The target is the bacterial large ribosomal subunit protein uL23: MTTRAASEIVIGPLITERTYQLYTQGRYTFKVSARASKTEIKKALEEQYESQNIEVKKVNTVHMRGKTRRAFRRIGSGTVGKTTDWKKAIVTLGEGQKIEGLFGSV

The starting antibody Fv, numbered sequentially along each chain: VH: QVQLQQSGAELVKPGASVKISCKASGYTFTKNIMNWVKQRPGKGLEWIGQIVPRRGDANYNGKFKGKATLTADKSSSTAYMQFSSLTSEDSAVYFCARLMKGLARVMEYWGQGTTLTVSS VL: DIQMTQTTSSLSASLGDRVSISCRASQDIDKFLNWYQQKPDGTVKLLIHYANKLQSGVPSRFSGSGFGTDYSLTITNLEQEDIATYFCQQGYLMSVTFGAGTKLEIK

The predicted pose of the binder on its target:
């Protein structure tokens, strides 16, 4: 079975005021592929942040529906298009761990 | 049992290069991160940098960028640190140290140290 | 860089005593603080990580405490084998710095 690349699974950190508050509490939020499993997300994050030696203990996911757009299908059909679905991954690390550089420096 | 065996003492002239080795055993070399630390006689410890053996990429203390080069040979389970343009300030004991699994910047196992003397 | 200060460079104590070694960070390091023991022969061993988590195989007479900027290593019932230099080390952010060390001697 072909293993998907980490960049195909983890799209990027989800940076909002709410997710920043979770970050200060040790919980990390990522935008990931809609079809990604919790196991794939764990592996991808551990590979992407390998230099920080992280170990993912828990992944919670929330499916996020794509937004409706008219231009996705044939003109004049009345069929509406939809932006790509995705998942929000809320990631818990092992005790005494953190992921640095997610919010960048100014 | 995890062991980190470093190469022997080096006596070199200023301006030369040296390559210090750290051979790992008792664990999967490519699944753990190797760090390097400098200790001058009677002084504290300075972090030099780390290498990710699986990918071969390294992170350096800015003080040592351009001075030290960290590499790893997966086939021999050996990490290397090379210095160039040596000066007397590079005379020190150098340690390799493996990180604790799952924890950044926690150096669980240490090599025995390699003494480098730079003398004219 | 985060500066780590061990104000006491050496301590002298008797067998059986209780000693504490202080370590102060120049900023809040959120308990990302480790303690190492370096024996006179130069060998280095991790004692404690994350301020207070004792490593497997380290005697329970060693303990760590602290938060924020102020940390300490406490050794009770001192034994001859505890003659060593003790270093604190921060692992906060993307840098690593060590204290200058505290040498423990037993009278």
């Amino acid at each position: 079975m072909t293993t998907r690349a980490a960049s195909e699974i983890v799209i990027g950190p989800l940076i909002t005021e709410r997710t920043y508050q979770l970050y200060t509490q040790g919980r990390y939020t990522f935008k990931v592929s809609a079809r990604a499993s919790k196991t794939e997300i764990k592996k991808a994050l551990e590979e992407q942040y390998e230099s920080q030696n992280i170990e993912v203990k828990k992944v919670n996911t929330v499916h996020m529906r794509g937004k409706t757009r008219r231009a996705f299908r044939r003109i004049g059909s009345g069929t509406v298009g939809k932006t790509t679905d995705w998942k929000k991954a809320i990631v818990t690390l092992g005790e005494g761990q953190k992921i640095e550089g997610l919010f960048g420096s100014v | 049992q995890v062991q980190l065996q470093q190469s022997g003492a080096e006596l070199v002239k200023p301006g030369a290069s040296v390559k210090i080795s750290c051979k790992a055993s008792g664990y999967t070399f490519t699944k753990n991160i190797m760090n390097w630390v400098k200790q001058r006689p009677g002084k504290g410890l300075e972090w030099i940098g780390q290498i990710v053996p699986r990918r071969g990429d390294a992170n350096y203390n800015g003080k040592f960028k351009g001075k030290a080069t960290l590499t790893a040979d997966k086939s021999s389970s050996t990490a290397y640190m090379q210095f160039s343009s040596l000066t007397s300030e590079d005379s020190a004991v150098y340690f390799c140290a493996r990180l604790m699994k799952g924890l950044a910047r926690v150096m669980e196992y240490w090599g025995q140290g390699t003494t480098l003397t730079v003398s004219s | 860089d985060i500066q780590m200060t061990q104000t006491t460079s050496s301590l002298s104590a008797s067998l059986g005593d209780r000693v504490s070694i202080s370590c102060r960070a120049s900023q809040d390091i959120d308990k990302f603080l480790n303690w190492y023991q370096q024996k006179p022969d130069g060998t280095v061993k991790l004692l404690i990580h994350y301020a207070n988590k004792l490593q497997s195989g380290v005697p329970s007479r060693f303990s760590g405490s602290g938060f924020g900027t102020d940390y300490s290593l406490t050794i009770t019932n001192l034994e001859q084998e505890d003659i060593a230099t003790y270093f604190c080390q921060q692992g906060y952010l993307m840098s690593v710095t060590f204290g200058a060390g505290t040498k423990l001697e037993i009278k």

All structures and binding effects here are computed, not measured, and may be mistaken.

## Mutant 1

Four changes came together: heavy-chain leucine 99 to phenylalanine and glycine 102 to threonine, and light-chain phenylalanine 32 to tryptophan and leucine 93 to asparagine. In that order, the old residues lay against target Asn53, hydrogen-bonded to Gln97, covered Gly96 through Lys98, and grazed Glu100.

The mutant scored far below the starting design, which remained the reference. It could not be placed reliably, perhaps because three larger side chains crowded the interface.

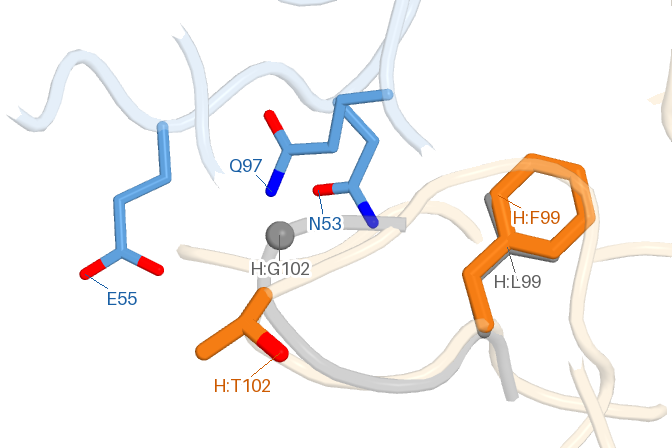
Heavy-chain Thr102 and Phe99 overlaid on the reference pose near target Asn53, Glu55 and Gln97, with old side chains gray, new ones orange and target residues blue. These views use one predicted model apiece and draw its polar contacts as dashes; some don't hold up in repeat predictions, and the text doesn't count them.

## Mutant 2

Light-chain tyrosine 50 to serine was paired with lysine 53 to glutamate. The tyrosine had rested on target Gly96, and the lysine formed a salt bridge with target Glu95.

Predicted affinity fell. The pose was uncertain, but losing a ring and setting one acid beside another could both have cost something.

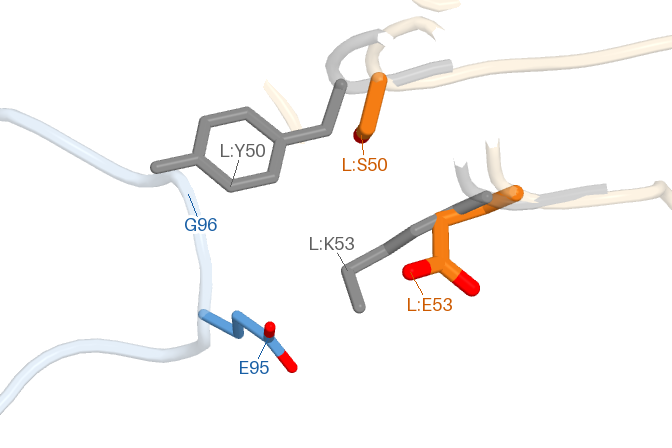
Light-chain Glu53 and Ser50 with target Glu95 and Gly96.

## Mutant 3

The light chain took tyrosine 92 to tryptophan and leucine 93 to lysine. Tyr92 had leaned on target Lys98, while Leu93 only brushed target Glu100.

This pair was predicted to be beneficial and became the reference. Trp92 still lay against Lys98 and added a backbone hydrogen bond to it, which may explain the gain. Lys93 hardly reached Glu100.

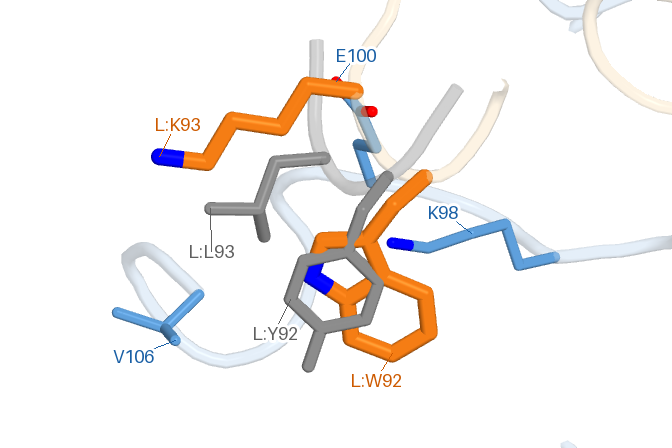
Light-chain Trp92 and Lys93 with target Lys98 and Glu100.

## Mutant 4

The heavy-chain changes were isoleucine 33 to phenylalanine and alanine 104 to leucine. Ile33 had sat against target Ser51 and Asn53, and Ala104 shared a backbone hydrogen bond with target Gly96.

By the model, this mutant was far less likely to bind. No dependable pose emerged, and either bulkier side chain may have fitted poorly.

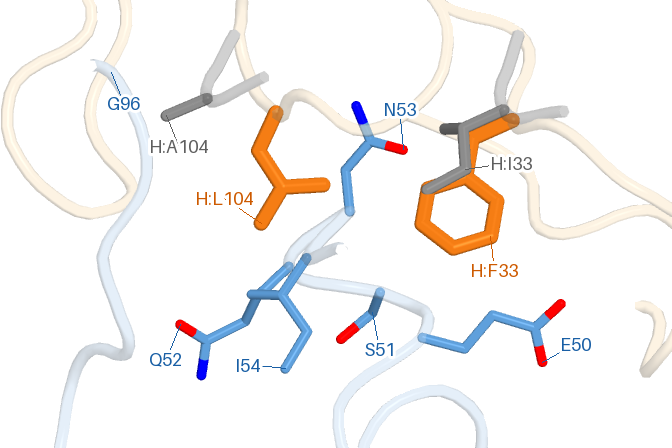
Heavy-chain Phe33 and Leu104 overlaid on the reference pose near target Ser51, Asn53 and Gly96.

## Mutant 5

Heavy-chain glutamine 50 to asparagine accompanied light-chain tryptophan 92 to tyrosine. The glutamine had hydrogen-bonded to the backbone of target Ser51, and the tryptophan engaged target Lys98.

Predicted affinity dropped sharply. Tyr92 kept both interactions with Lys98, but Asn50 had no lasting contact. Being one carbon shorter, it probably could not reach Ser51.

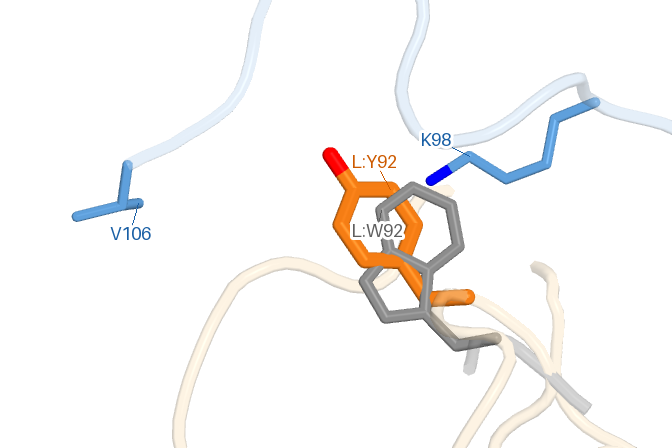
Light-chain Tyr92 in place of tryptophan, with target Lys98 and Val106.

## Mutant 6

Heavy-chain arginine 105 to asparagine came with light-chain phenylalanine 32 to leucine. Arg105 had bonded to target Glu100 and the Gln52 backbone, while Phe32 spanned target Gly96, Gln97 and Lys98.

The changes were expected to hurt. Asn105 lost hold of the target and Leu32 covered only Gly96, suggesting that the broad ring suited this loop better.

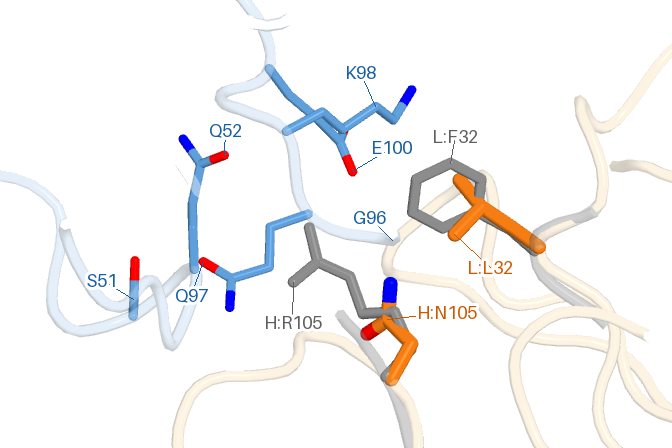
Light-chain Leu32 and heavy-chain Asn105 with target Gln52, Gly96, Gln97, Lys98 and Glu100.

## Mutant 7

Here the changes were heavy-chain leucine 99 to threonine and light-chain lysine 93 to phenylalanine. Leu99 had pressed against target Asn53, and Lys93 sat just within reach of target Glu100.

The result scored well below the reference. Threonine may have been too small to support Asn53, but without a trustworthy pose the cause stayed unclear.

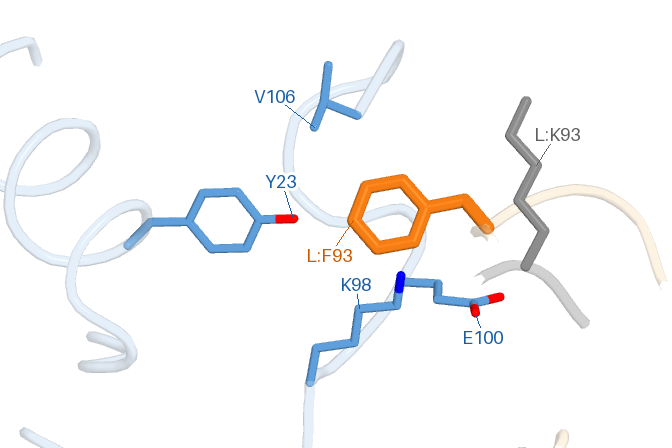
Light-chain Phe93 in place of lysine, with target Lys98 and Glu100.

## Mutant 8

This mutant combined heavy-chain alanine 104 to asparagine with light-chain tryptophan 92 to aspartate. The alanine had bonded to the backbone of target Gly96, and the tryptophan lay along target Lys98.

Predicted affinity rose, making this the reference. Asn104 kept the Gly96 bond, met Gln97 and hydrogen-bonded to the Lys98 backbone. Asp92 formed a salt bridge with Lys98. These polar partners probably outweighed any repulsion from light-chain Lys93, now close to the same target lysine.

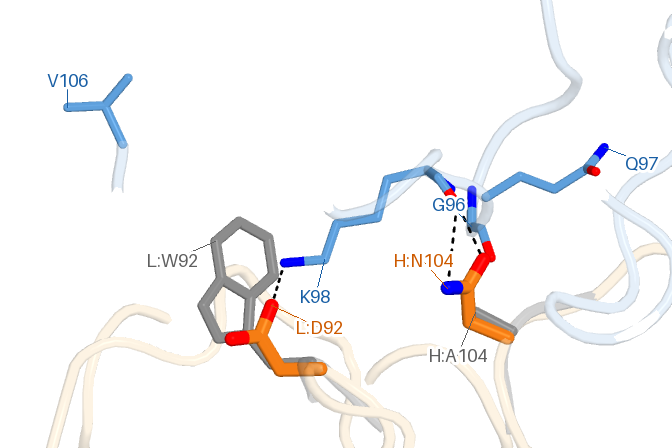
Heavy-chain Asn104 and light-chain Asp92 with target Gly96, Gln97 and Lys98.

## Mutant 9

Heavy-chain arginine 105 to tyrosine was joined by light-chain lysine 93 to leucine. Arg105 had paired with target Glu100, and Lys93 stood near the like charge of target Lys98.

The combination was predicted to be deleterious. Leu93 reached target Gln52 and Glu100, but Tyr105 made no stable contact. Heavy-chain Asn104 and light-chain Asp92 also lost hydrogen bonds to Lys98, which may have mattered more than the relieved repulsion.

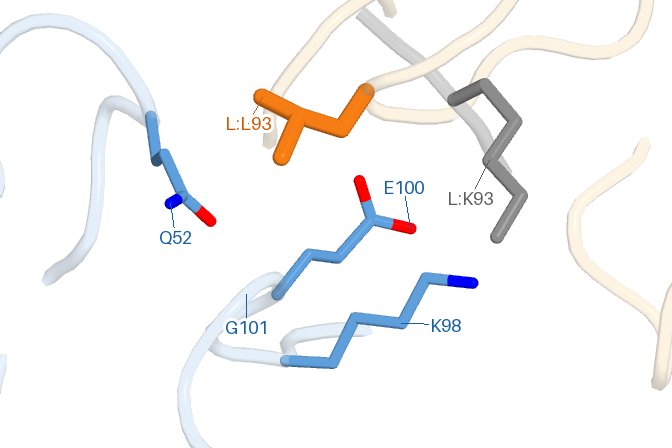
Light-chain Leu93 in place of lysine, with target Gln52, Lys98 and Glu100.

## Mutant 10

The heavy chain received isoleucine 33 to threonine and glycine 102 to asparagine. Ile33 had touched target Ser51 and Asn53, and the Gly102 backbone bonded to target Gln97.

Binding became much less likely, by the model. Asn102 preserved its bond and reached target Glu55, but Thr33 no longer met Asn53. That lost packing was a plausible cause, although replacing glycine could also have strained the loop.

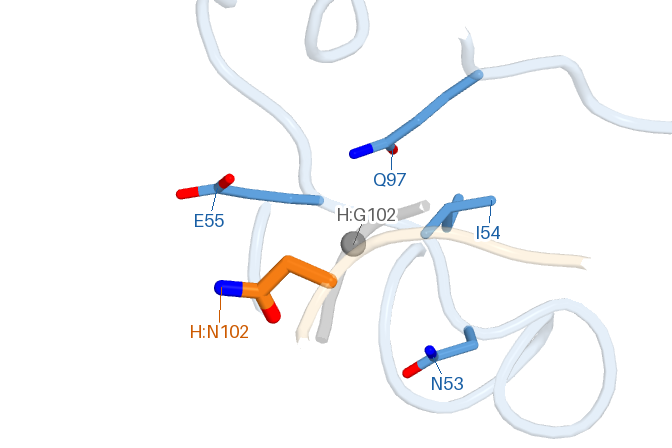
Heavy-chain Asn102 in place of glycine, with target Asn53, Glu55 and Gln97.

## Mutant 11

Heavy-chain glutamine 50 to aspartate and arginine 105 to asparagine replaced the partners of target Ser51 and Glu100, respectively.

They were expected to hurt badly. Neither new residue held on to the target. As in mutant 5, a shorter side chain at heavy-chain position 50 seemed unable to span the gap.

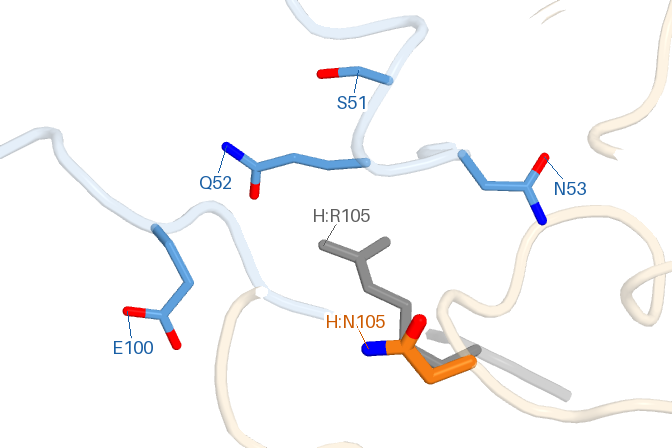
Heavy-chain Asn105 in place of arginine, with target Ser51, Gln52 and Glu100.

## Mutant 12

The changes were heavy-chain lysine 101 to tyrosine and asparagine 104 to aspartate, plus light-chain phenylalanine 32 to serine and lysine 93 to arginine. Lys101 had skimmed target Asn53 and Glu55, Asn104 and Phe32 both engaged target Gly96 through Lys98, and Lys93 neighbored Lys98.

Predicted affinity fell steeply, and the pose was unresolved. Aspartate cannot donate a side-chain hydrogen bond and serine offers little surface, so the grip on that target loop may have failed.

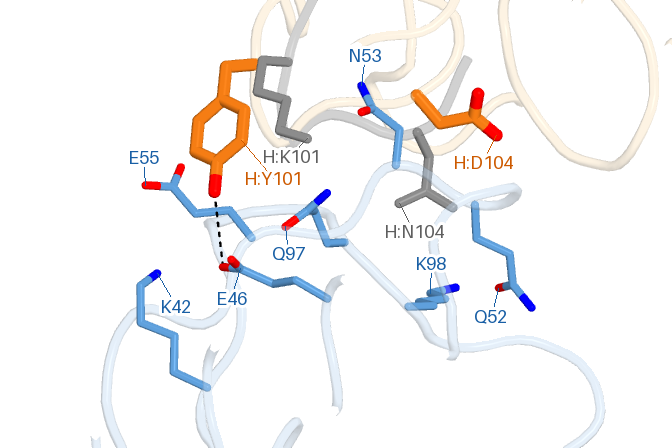
Heavy-chain Asp104 and Tyr101 with target Asn53, Glu55, Gln97 and Lys98.

## Mutant 13

Heavy-chain arginine 54 to asparagine was tested with asparagine 104 to isoleucine. Arg54 had formed a salt bridge with target Glu50, and Asn104 bonded to target Gly96 and Lys98.

This mutant scored far below the reference and had no reliable placement. Removing a charge pair and a hydrogen-bonding amide together was a likely reason.

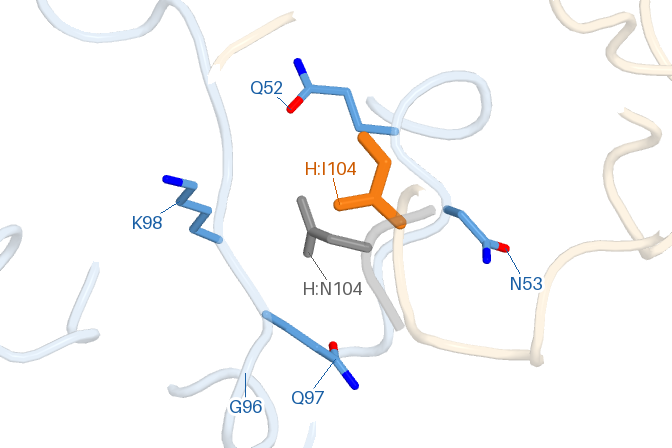
Heavy-chain Ile104 in place of asparagine, with target Gly96, Gln97 and Lys98.

## Mutant 14

Heavy-chain isoleucine 33 to serine and leucine 99 to tryptophan altered two residues that flanked target Asn53.

The pair was predicted to be strongly deleterious. Trp99 still met Asn53, but Ser33 only grazed target Glu50 and Ser51, and heavy-chain Asn104 let go of target Gln97 and Lys98. Extra bulk on one side apparently did not make up for less on the other.

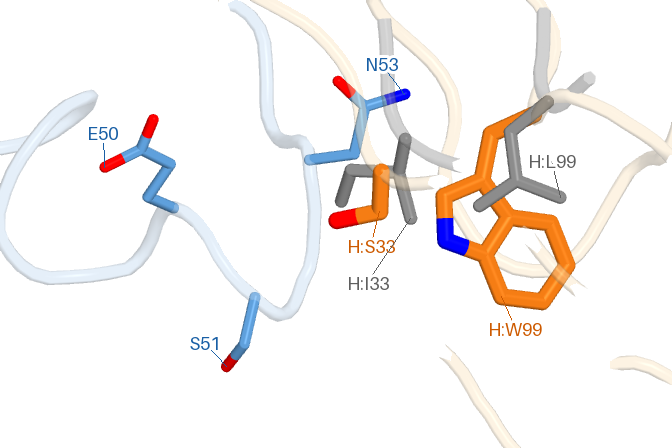
Heavy-chain Ser33 and Trp99 with target Glu50, Ser51 and Asn53.

## Mutant 15

In the light chain, phenylalanine 32 to glutamine came with lysine 93 to alanine. The ring had covered target Gly96 through Lys98, with Lys93 close to the latter.

Predicted affinity declined. Gln32 hydrogen-bonded to the Gly96 backbone but left Gln97 and Lys98, and Ala93 had no persistent contact. The new bond was probably a poor trade for the ring's coverage.

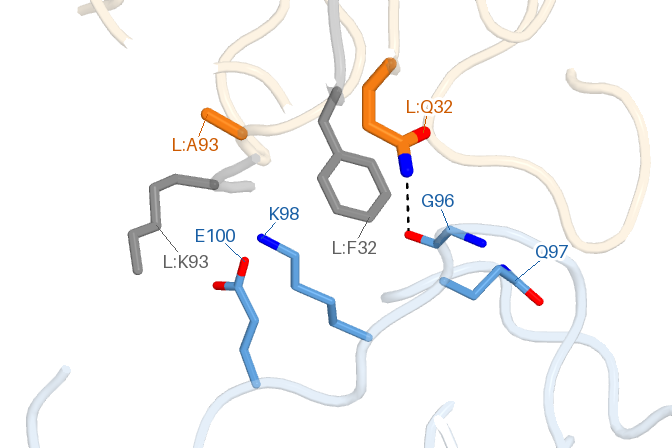
Light-chain Gln32 and Ala93 with target Gly96, Gln97, Lys98 and Glu100.

## Mutant 16

The heavy chain carried leucine 103 to glutamine and arginine 105 to proline. Leu103 had touched target Gly96 and bonded through its backbone to Asn53, while Arg105 paired with target Glu100.

The effect was predicted to be about neutral, and the reference stayed. Gln103 added hydrogen bonds to the backbones of target Asn53 and Glu95, possibly offsetting the lost salt bridge.

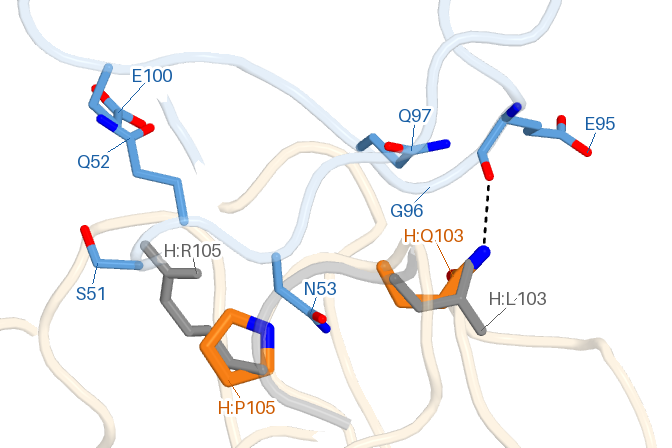
Heavy-chain Gln103 and Pro105 with target Asn53, Glu95, Gly96 and Glu100.

## Mutant 17

Heavy-chain methionine 100 to lysine and leucine 103 to lysine were combined with light-chain tyrosine 50 to phenylalanine and glycine 91 to tyrosine. Both heavy-chain residues had backbone bonds to target Asn53, Tyr50 lay on target Glu95 and Gly96, and Gly91 had no regular contact.

The set was expected to help and became the reference. Lys100 and Phe50 preserved the old contacts, while Lys103 and Tyr91 hydrogen-bonded to the backbones of Glu95 and Gly96, respectively. Heavy-chain Gly102 and Asn104 gained bonds to Asn53, though Arg105 lost its salt bridge. The richer network probably helped, but no single change could be credited.

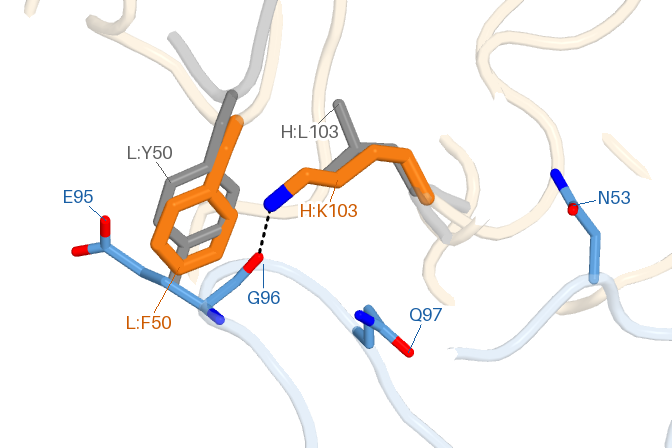
Heavy-chain Lys103 and light-chain Phe50 with target Asn53, Glu95 and Gly96.

## Mutant 18

Heavy-chain isoleucine 33 to glutamate was paired with light-chain tyrosine 91 to tryptophan. Ile33 had rested against target Ser51 and Asn53, and Tyr91 bonded to the backbone of target Gly96.

The mutant scored below the reference. Glu33 sat near target Glu50, where it was probably repelled, and Trp91 exchanged the Gly96 bond for packing against target Lys98.

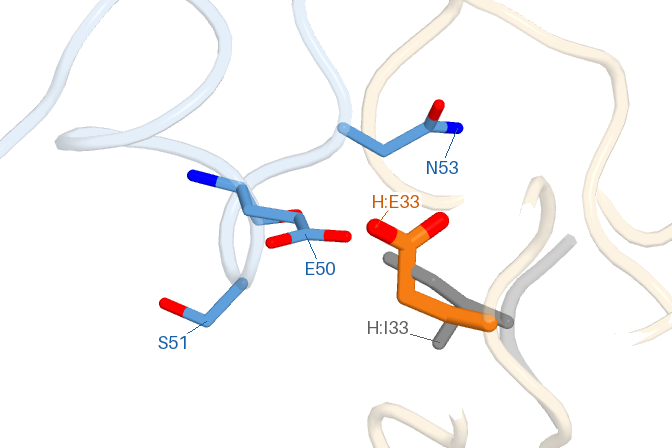
Heavy-chain Glu33 in place of isoleucine, with target Glu50, Ser51 and Asn53.

## What the predictions favor

The best design was mutant 17: VH: QVQLQQSGAELVKPGASVKISCKASGYTFTKNIMNWVKQRPGKGLEWIGQIVPRRGDANYNGKFKGKATLTADKSSSTAYMQFSSLTSEDSAVYFCARLKKGKNRVMEYWGQGTTLTVSS VL: DIQMTQTTSSLSASLGDRVSISCRASQDIDKFLNWYQQKPDGTVKLLIHFANKLQSGVPSRFSGSGFGTDYSLTITNLEQEDIATYFCQQYDKMSVTFGAGTKLEIK

It had a confidently modelled interface and scored far above the start. It carried heavy-chain Lys100, Lys103 and Asn104, and light-chain Phe50, Tyr91, Asp92 and Lys93.

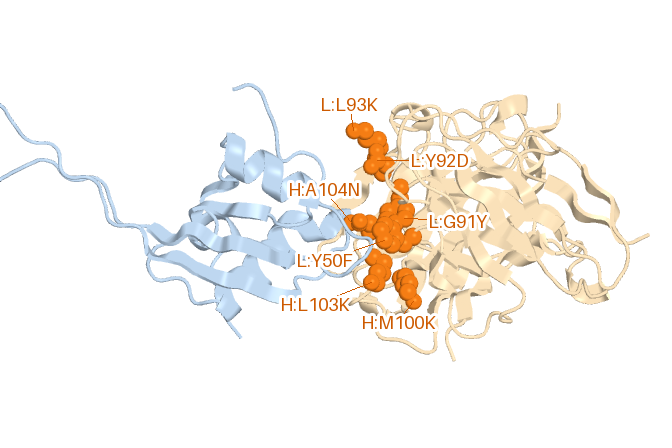
The final complex, with the target pale blue, the binder pale orange and side chains that differ from the start as orange spheres.

Changes always came in groups, so preferences at single positions were inferred. Around target Glu50 through Asn53, the predictions favored a heavy chain with arginine at 54 for the salt bridge, glutamine at 50 for its reach, and medium-sized hydrophobic residues at 33 and 99. Glycine at 102 and asparagine at 104 linked Asn53 to the target's Glu95 through Lys98 loop, helped by a long hydrogen-bond donor at 103.

On that loop, they favored a light chain with aromatic rings at 32 and 50, tyrosine at 91 for the Gly96 backbone, lysine at 53 opposite Glu95, and aspartate at 92 opposite Lys98. The salt bridge to target Glu100 appeared dispensable.

The changes to avoid were acids facing target Glu50 or Glu95, shorter side chains at heavy-chain 50, bulky hydrophobic residues at heavy-chain 104, and replacements for heavy-chain Ile33, heavy-chain Leu99 or light-chain Phe32, which appeared only in mutants predicted to bind worse.